# Side-chain swaps in a minibinder against MutT

The target is the bacterial protein MutT, annotated as a DNA mismatch repair protein.

Target sequence: MLRRIDLEEPKIYAAGILLFSLEPKLRFLLLRHRTRWDLPKGHMEHSESLKECAFREFYEETGIYPDLIRLIDGFQYQTQYYTKTRKFQSKPILKELNIFLGLIDHTPDVKLTEHSHFEWIEWAPPHKIQFETIDPLLAEVEKFWKSYI

Starting binder sequence: QLDLSSGNWRTLYLPIQVRTRDSGGIYVVRTYVVKFEYDADEITEEELAEELEEELEEVIEEILERLRR

Predicted structure:
Amino acid sequence: MLRRIDLEEPKIYAAGILLFSLEPKLRFLLLRHRTRWDLPKGHMEHSESLKECAFREFYEETGIYPDLIRLIDGFQYQTQYYTKTRKFQSKPILKELNIFLGLIDHTPDVKLTEHSHFEWIEWAPPHKIQFETIDPLLAEVEKFWKSYI
Amino acid sequence: QLDLSSGNWRTLYLPIQVRTRDSGGIYVVRTYVVKFEYDADEITEEELAEELEEELEEVIEEILERLRR
């Protein structure tokens, strides 16, 4: 017997930016935390929008000023997942991550805070960098850009 | 009524991805996660697949309704 649990509303919202640098070549920024690649992102604070959160977290993690970054209005990537906590064996909670696509004219300096290192990766799809979290996002970006042609 | 006190209950998380392009040309990719529970001692793989297929139709309609809000 199969039982469906009704669709839940997320308890936590997060936002981040996949940033592309146009010159000298089209490249995108990934950050390294321990053994995994990640995007600059974080949890939404009270009274801020998802875009405000994405810019705030991006600056905090990279030192790249928000006024240098242009968001592409035609793209949004939203993903939901359940997360567990170790401390109290808590019931998994639903989290939603929103990724915006950003552009910057020239590759800036990156000033890391909590990540171990960073890499500007040349855009050459299909990418096989990290199956669970990065590769699906990059595949959708490729589809989006092909639809412009 | 379900009797959840018996059997070997398992949880299945099913991601459902929806791609939309609205009249303004905005490309949005959304992934929802649907949670199912089932009694592994009371259902075969064939029966589970059949019940999932039926439930997916209802889940898709619910997701579409949320998108219209």

Every structure and change in binding described here is a computer prediction, not an experimental observation.

## Ile43Leu

Swapping Ile43 for leucine in a binder loop is predicted to be neutral. The model cannot place either version reliably on the target, so there are no contacts to compare. The starting design remains the reference, the best design so far.

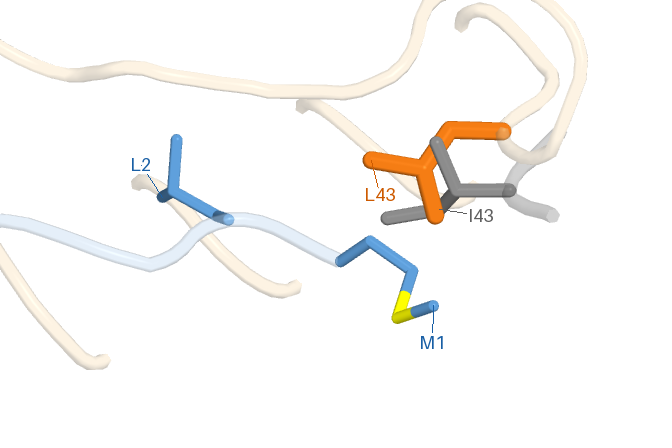
Ile43Leu near target Met1 and Leu2, with the old side chain in gray, the new one in orange and target residues in blue. Only one of the repeated predictions is pictured each time, with dashes for its possible hydrogen bonds; only those that persist from model to model count as bonds in the text.

## Leu2Phe

Leu2Phe, in the loop that begins the binder, is predicted to be tolerated but brings no gain. With the larger aromatic side chain the binding mode remains unsettled, and the swap is dropped.

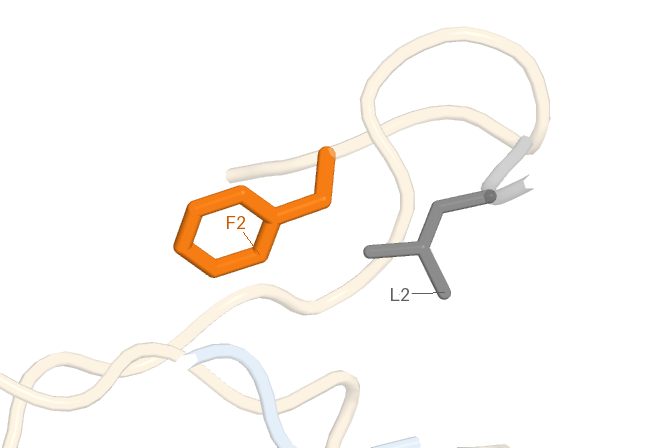
Leu2Phe, with the old binder overlaid on the new pose and no target residue close enough to draw.

## Pro15Asn

Pro15Asn, in the binder's first strand, has no clear predicted effect. Replacing proline restores a backbone hydrogen-bond donor, yet the binder's placement stays uncertain. The reference is unchanged.

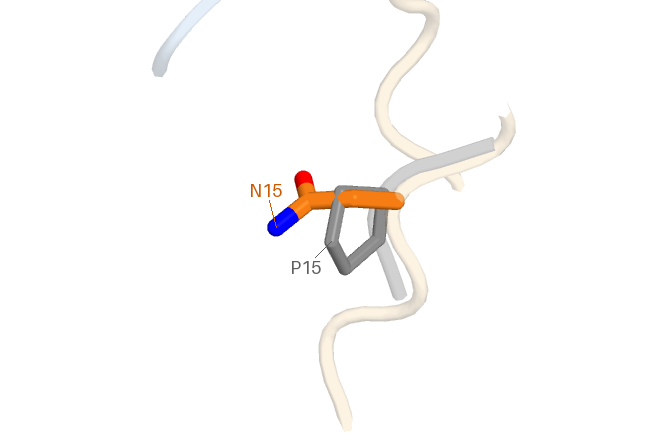
Pro15Asn, with no target residue within drawing range.

## Gln17Lys

The predicted effect of Gln17Lys, also in the first strand, is positive. The binder now takes up a well-defined position, with Lys17 forming a salt bridge to Glu140 on a target helix. Neutral glutamine cannot supply this charge pairing, which plausibly helps anchor the complex. This mutant becomes the reference.

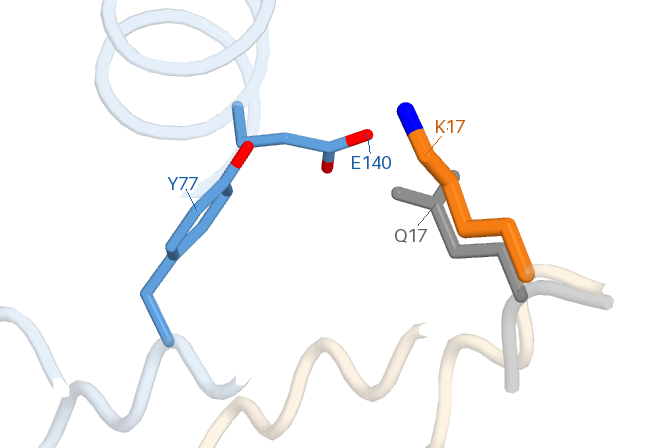
Gln17Lys with target Tyr77 and Glu140.

## Phe36Asp and Asp39Asn

Together, Phe36Asp and Asp39Asn in the binder's second strand are predicted to be severely damaging. In the reference, Phe36 rests against target Leu2 and Arg4, while Asp39 only grazes target Met1. The mutant has no dependable docking arrangement. Losing the phenyl ring is the likelier cause, though this pair cannot separate the two effects. Both swaps are discarded.

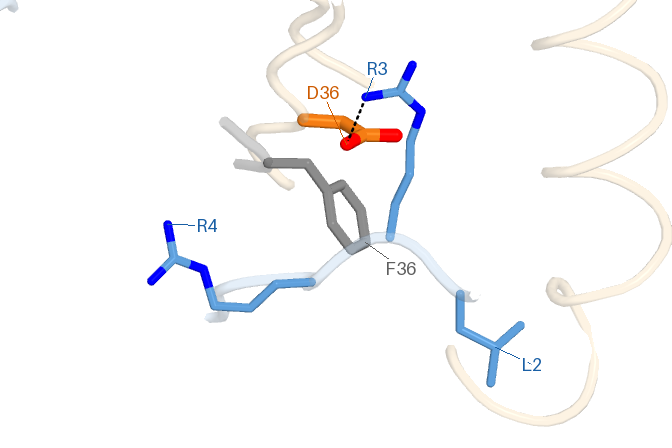
Phe36Asp with target Leu2, Arg3 and Arg4.

## Thr31His and Asp39Met

The second-strand combination of Thr31His and Asp39Met is computed to be unfavorable. Binder Thr31 makes backbone hydrogen bonds with Gln78 and Gln80 of a target strand and sits against Thr79. After the swaps, the binder's position becomes uncertain. Histidine may suit this strand pairing less well than compact, β-branched threonine, but methionine replacing the lightly engaged Asp39 could also contribute. Neither is kept.

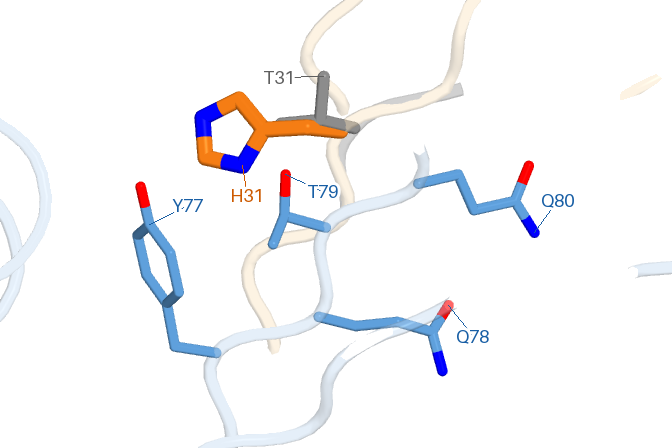
Thr31His with target Tyr77, Gln78, Thr79 and Gln80.

## Ile26Leu

Ile26Leu, in the second strand, is predicted to be neutral. Both isomers lie against target Gly74 and Gln76, suggesting that this spot accepts either shape. A close approach between two negative charges, binder Glu62 and target Asp6, disappears without evident benefit. The reference keeps isoleucine.

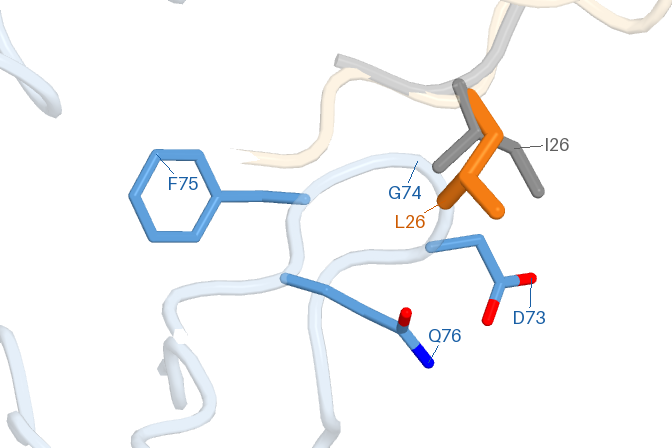
Ile26Leu beside target residues Asp73 through Gln76.

## Phe36Glu

On its own, Phe36Glu is predicted to be strongly deleterious. The ring's contacts with target Leu2 and Arg4 give way to a complex the model cannot resolve. An acid might seem a good partner for the nearby arginines, but both acidic replacements point to a need for nonpolar surface here. Phe36 stays.

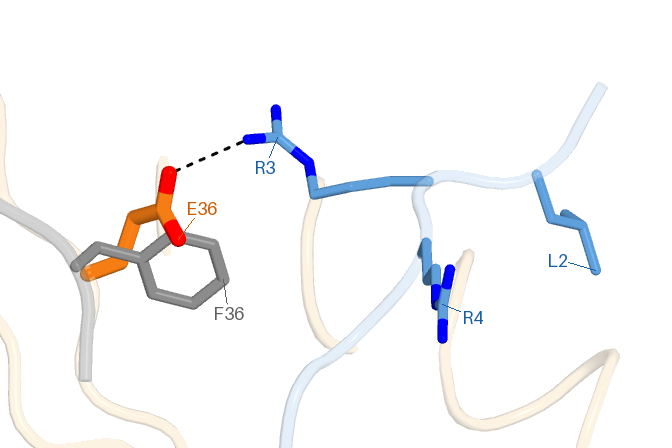
Phe36Glu with target Leu2, Arg3 and Arg4.

## Tyr32Glu

Tyr32Glu, in the second strand, is computed to be highly favorable. Tyrosine and glutamate alike merely brush target Gln80, so local contacts do not explain the gain.

Elsewhere, binder Lys17, Ile26 and Tyr27 gain packing against target Glu140, Phe75 and Lys143, respectively. Binder Arg19 loses its packing against Glu140, and binder Glu55 and Glu58 lose salt bridges to target Arg4. The binder may be seating itself slightly differently. This mutant is the new reference, carrying Lys17 and Glu32.

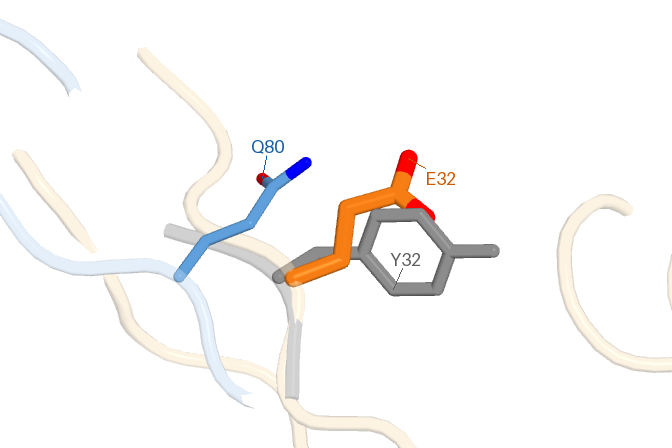
Tyr32Glu next to target Gln80.

## Tyr13Pro

For Tyr13Pro, in the first strand, the predicted effect is negligible. Proline touches target Tyr82 just as tyrosine does, so an aromatic ring seems unnecessary. Binder Lys35 gains contact with Tyr82, while binder Val33 loses contact with target Leu7. The swap is not carried forward.

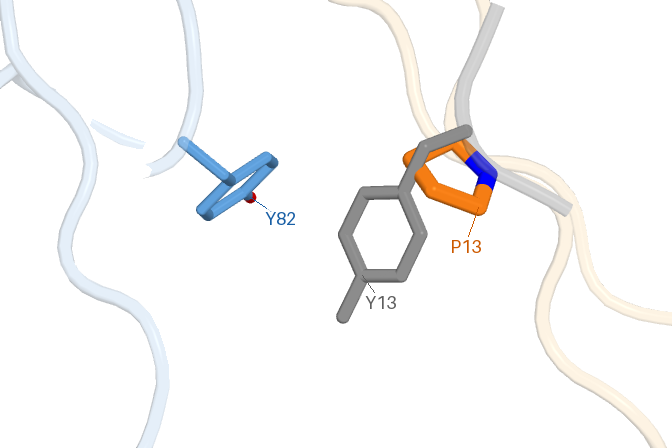
Tyr13Pro next to target Tyr82.

## Tyr27Asp and Glu37Val

Pairing Tyr27Asp with Glu37Val, both in the second strand, has a strongly negative predicted effect. Asp27 keeps the backbone hydrogen bonds to target Gly74 and Gln76 and still touches Phe144, but loses tyrosine's contacts with Phe75 and Lys143. Val37, like glutamate, bonds to the backbone of target Arg3 and lies against Ile5. Binder Arg21 also loses its hydrogen bond to target Ser147, and binder Val33 its contact with target Leu7.

A small, charged side chain probably fits poorly beside two phenylalanines, although neither swap is tested alone. Both are rejected.

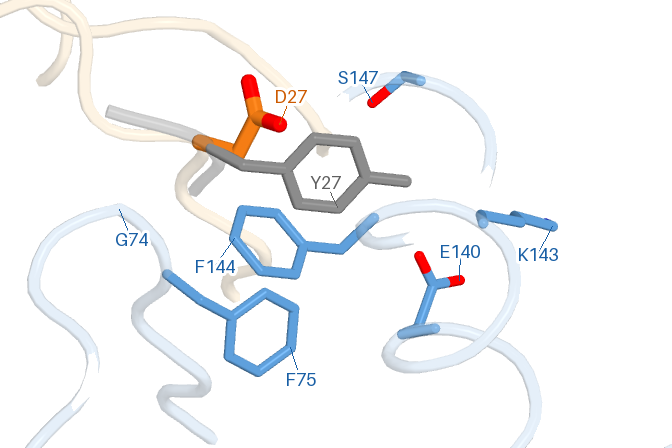
Tyr27Asp with target Gly74, Phe75, Glu140, Lys143, Phe144 and Ser147.

## Gln1Ser

Gln1Ser, at the binder's N-terminus, is predicted to be neutral. Neither side chain makes lasting contact with the target, which fits the lack of change. The reference stands.

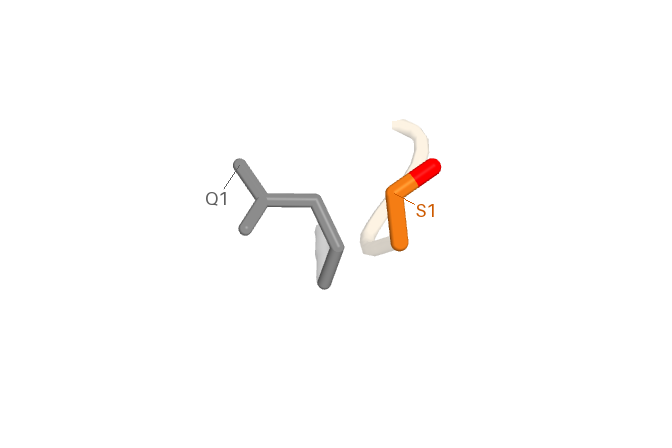
Gln1Ser, with no target residue near enough to show.

## Lys17Arg and Arg30Leu

The double swap Lys17Arg and Arg30Leu is computed to be very unfavorable. In the reference, Lys17 pairs with target Glu140. Arg30, on the binder's second strand, packs against and hydrogen-bonds to target Gln78 and forms a salt bridge with Glu96. The mutant cannot be positioned with any certainty.

Arginine preserves the charge at position 17, whereas leucine can make neither polar interaction at position 30. That makes Arg30Leu the stronger suspect, without proving it responsible. Both swaps are dropped.

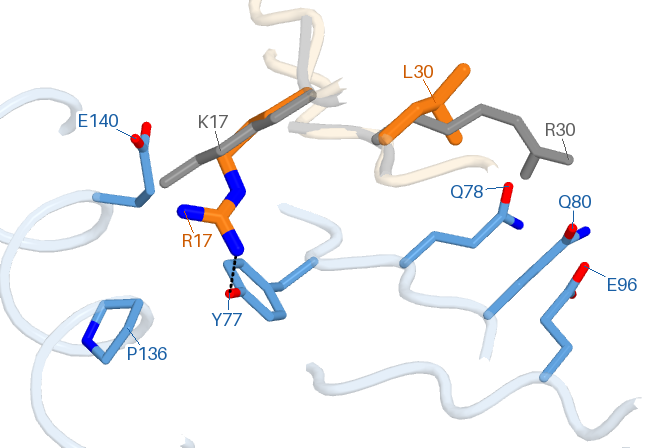
Arg30Leu and Lys17Arg with target Tyr77, Gln78, Gln80, Glu96, Pro136 and Glu140.

## Arg19Ser

Arg19Ser, in the first strand, is predicted to be tolerated, with no advantage. Arginine forms a salt bridge with target Glu140 but also sits near the positive charge of target Lys143. Serine hydrogen-bonds to Glu140 and avoids that repulsion, while binder Tyr27 loses contact with Lys143. These gains and losses may cancel. The reference retains Arg19.

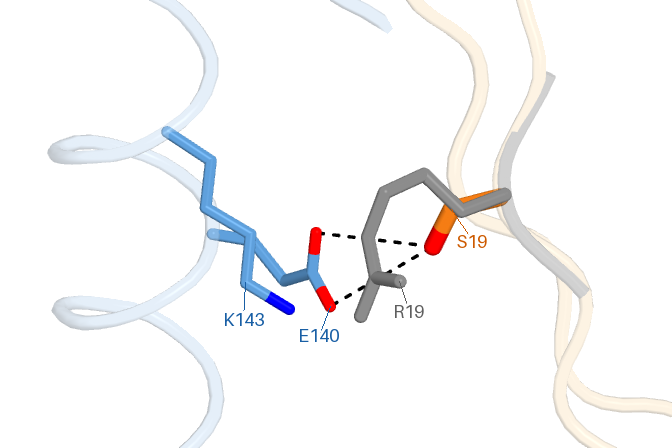
Arg19Ser with target Glu140 and Lys143.

## Tyr13Val and Ile26Val

Combining Tyr13Val and Ile26Val is predicted to be beneficial. The smaller side chains preserve the existing contacts: Val13 with target Tyr82, and Val26 with target Gly74, Phe75 and Gln76. Binder Lys35 gains packing and a hydrogen bond with Tyr82, while binder Val33 and Val34 lose contacts with target Leu7 and Arg4, respectively.

Less bulk at position 13 may let Lys35 approach. Proline allowed similar packing without a gain, however, so the added hydrogen bond or valine's preference for strands may matter. Neither swap can be credited alone, and both enter the reference.

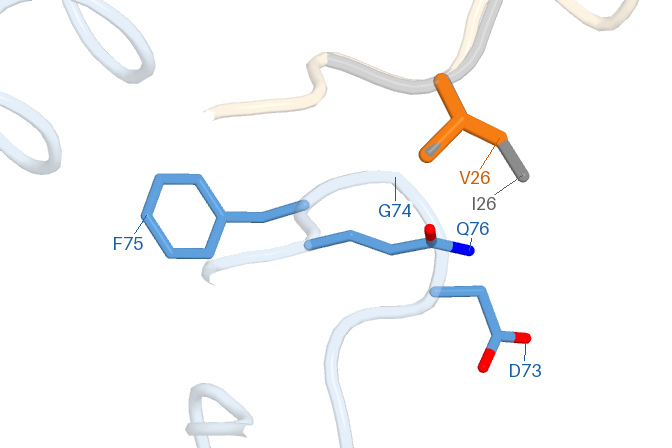
Ile26Val beside target Asp73, Gly74, Phe75 and Gln76.

## Leu4Pro and Val33Ile

Leu4Pro together with Val33Ile leaves predicted binding essentially unchanged. Binder position 4 lies in a loop and has no persistent target contact in either form. On the second strand, Ile33 preserves valine's backbone hydrogen bond to target Gln80 and its packing against Gln80, Tyr82 and Leu94. It also reaches Tyr81, to no apparent advantage. Neither swap is adopted.

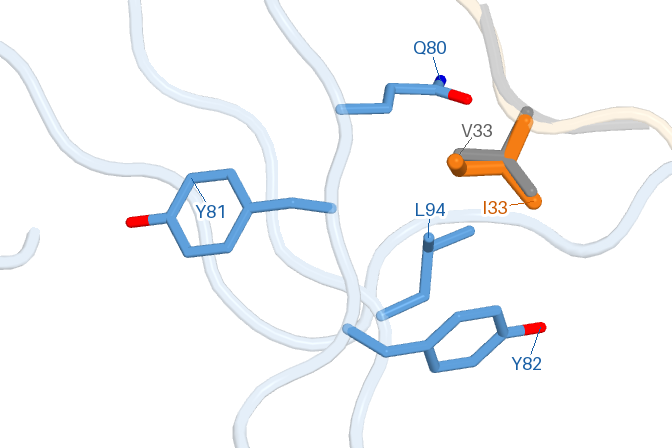
Val33Ile with target Gln80, Tyr81, Tyr82 and Leu94.

## What the predictions favor against MutT

The best design carries Tyr13Val, Gln17Lys, Ile26Val and Tyr32Glu. Its modelled interface is well defined, and its predicted binding is far better than that of the starting design.

Final binder sequence: QLDLSSGNWRTLVLPIKVRTRDSGGVYVVRTEVVKFEYDADEITEEELAEELEEELEEVIEEILERLRR

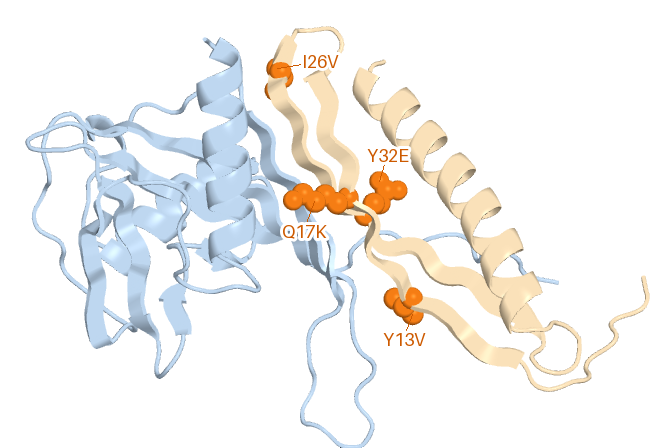
The final complex, with the target in pale blue, the binder in pale orange and the changed side chains as orange spheres.

The predictions favor a binder strand that pairs with two target segments. Binder Tyr27, Val29, Thr31 and Val33 make backbone hydrogen bonds along target residues 74 to 80, while Lys35 and Glu37 pair with target Ile5 and Arg3. A binder helix adds cover for target Leu2 and a salt bridge from its Glu62 to target Arg4.

Among binder side chains, the clearest support is for lysine at 17 facing target Glu140, phenylalanine at 36 against target Leu2 and Arg4, and glutamate at 32, whose role remains unexplained. Valines at 13 and 26 are favored as a pair. Combined swaps suggest, less firmly, keeping aromatic Tyr27 beside target Phe75 and Phe144, positive Arg30 opposite target Glu96, and compact Thr31 against target Thr79.

Above all, the predictions argue against acidic replacements for the binder's aromatic rings at 36 and probably 27. Swaps in the binder's loops show no predicted benefit.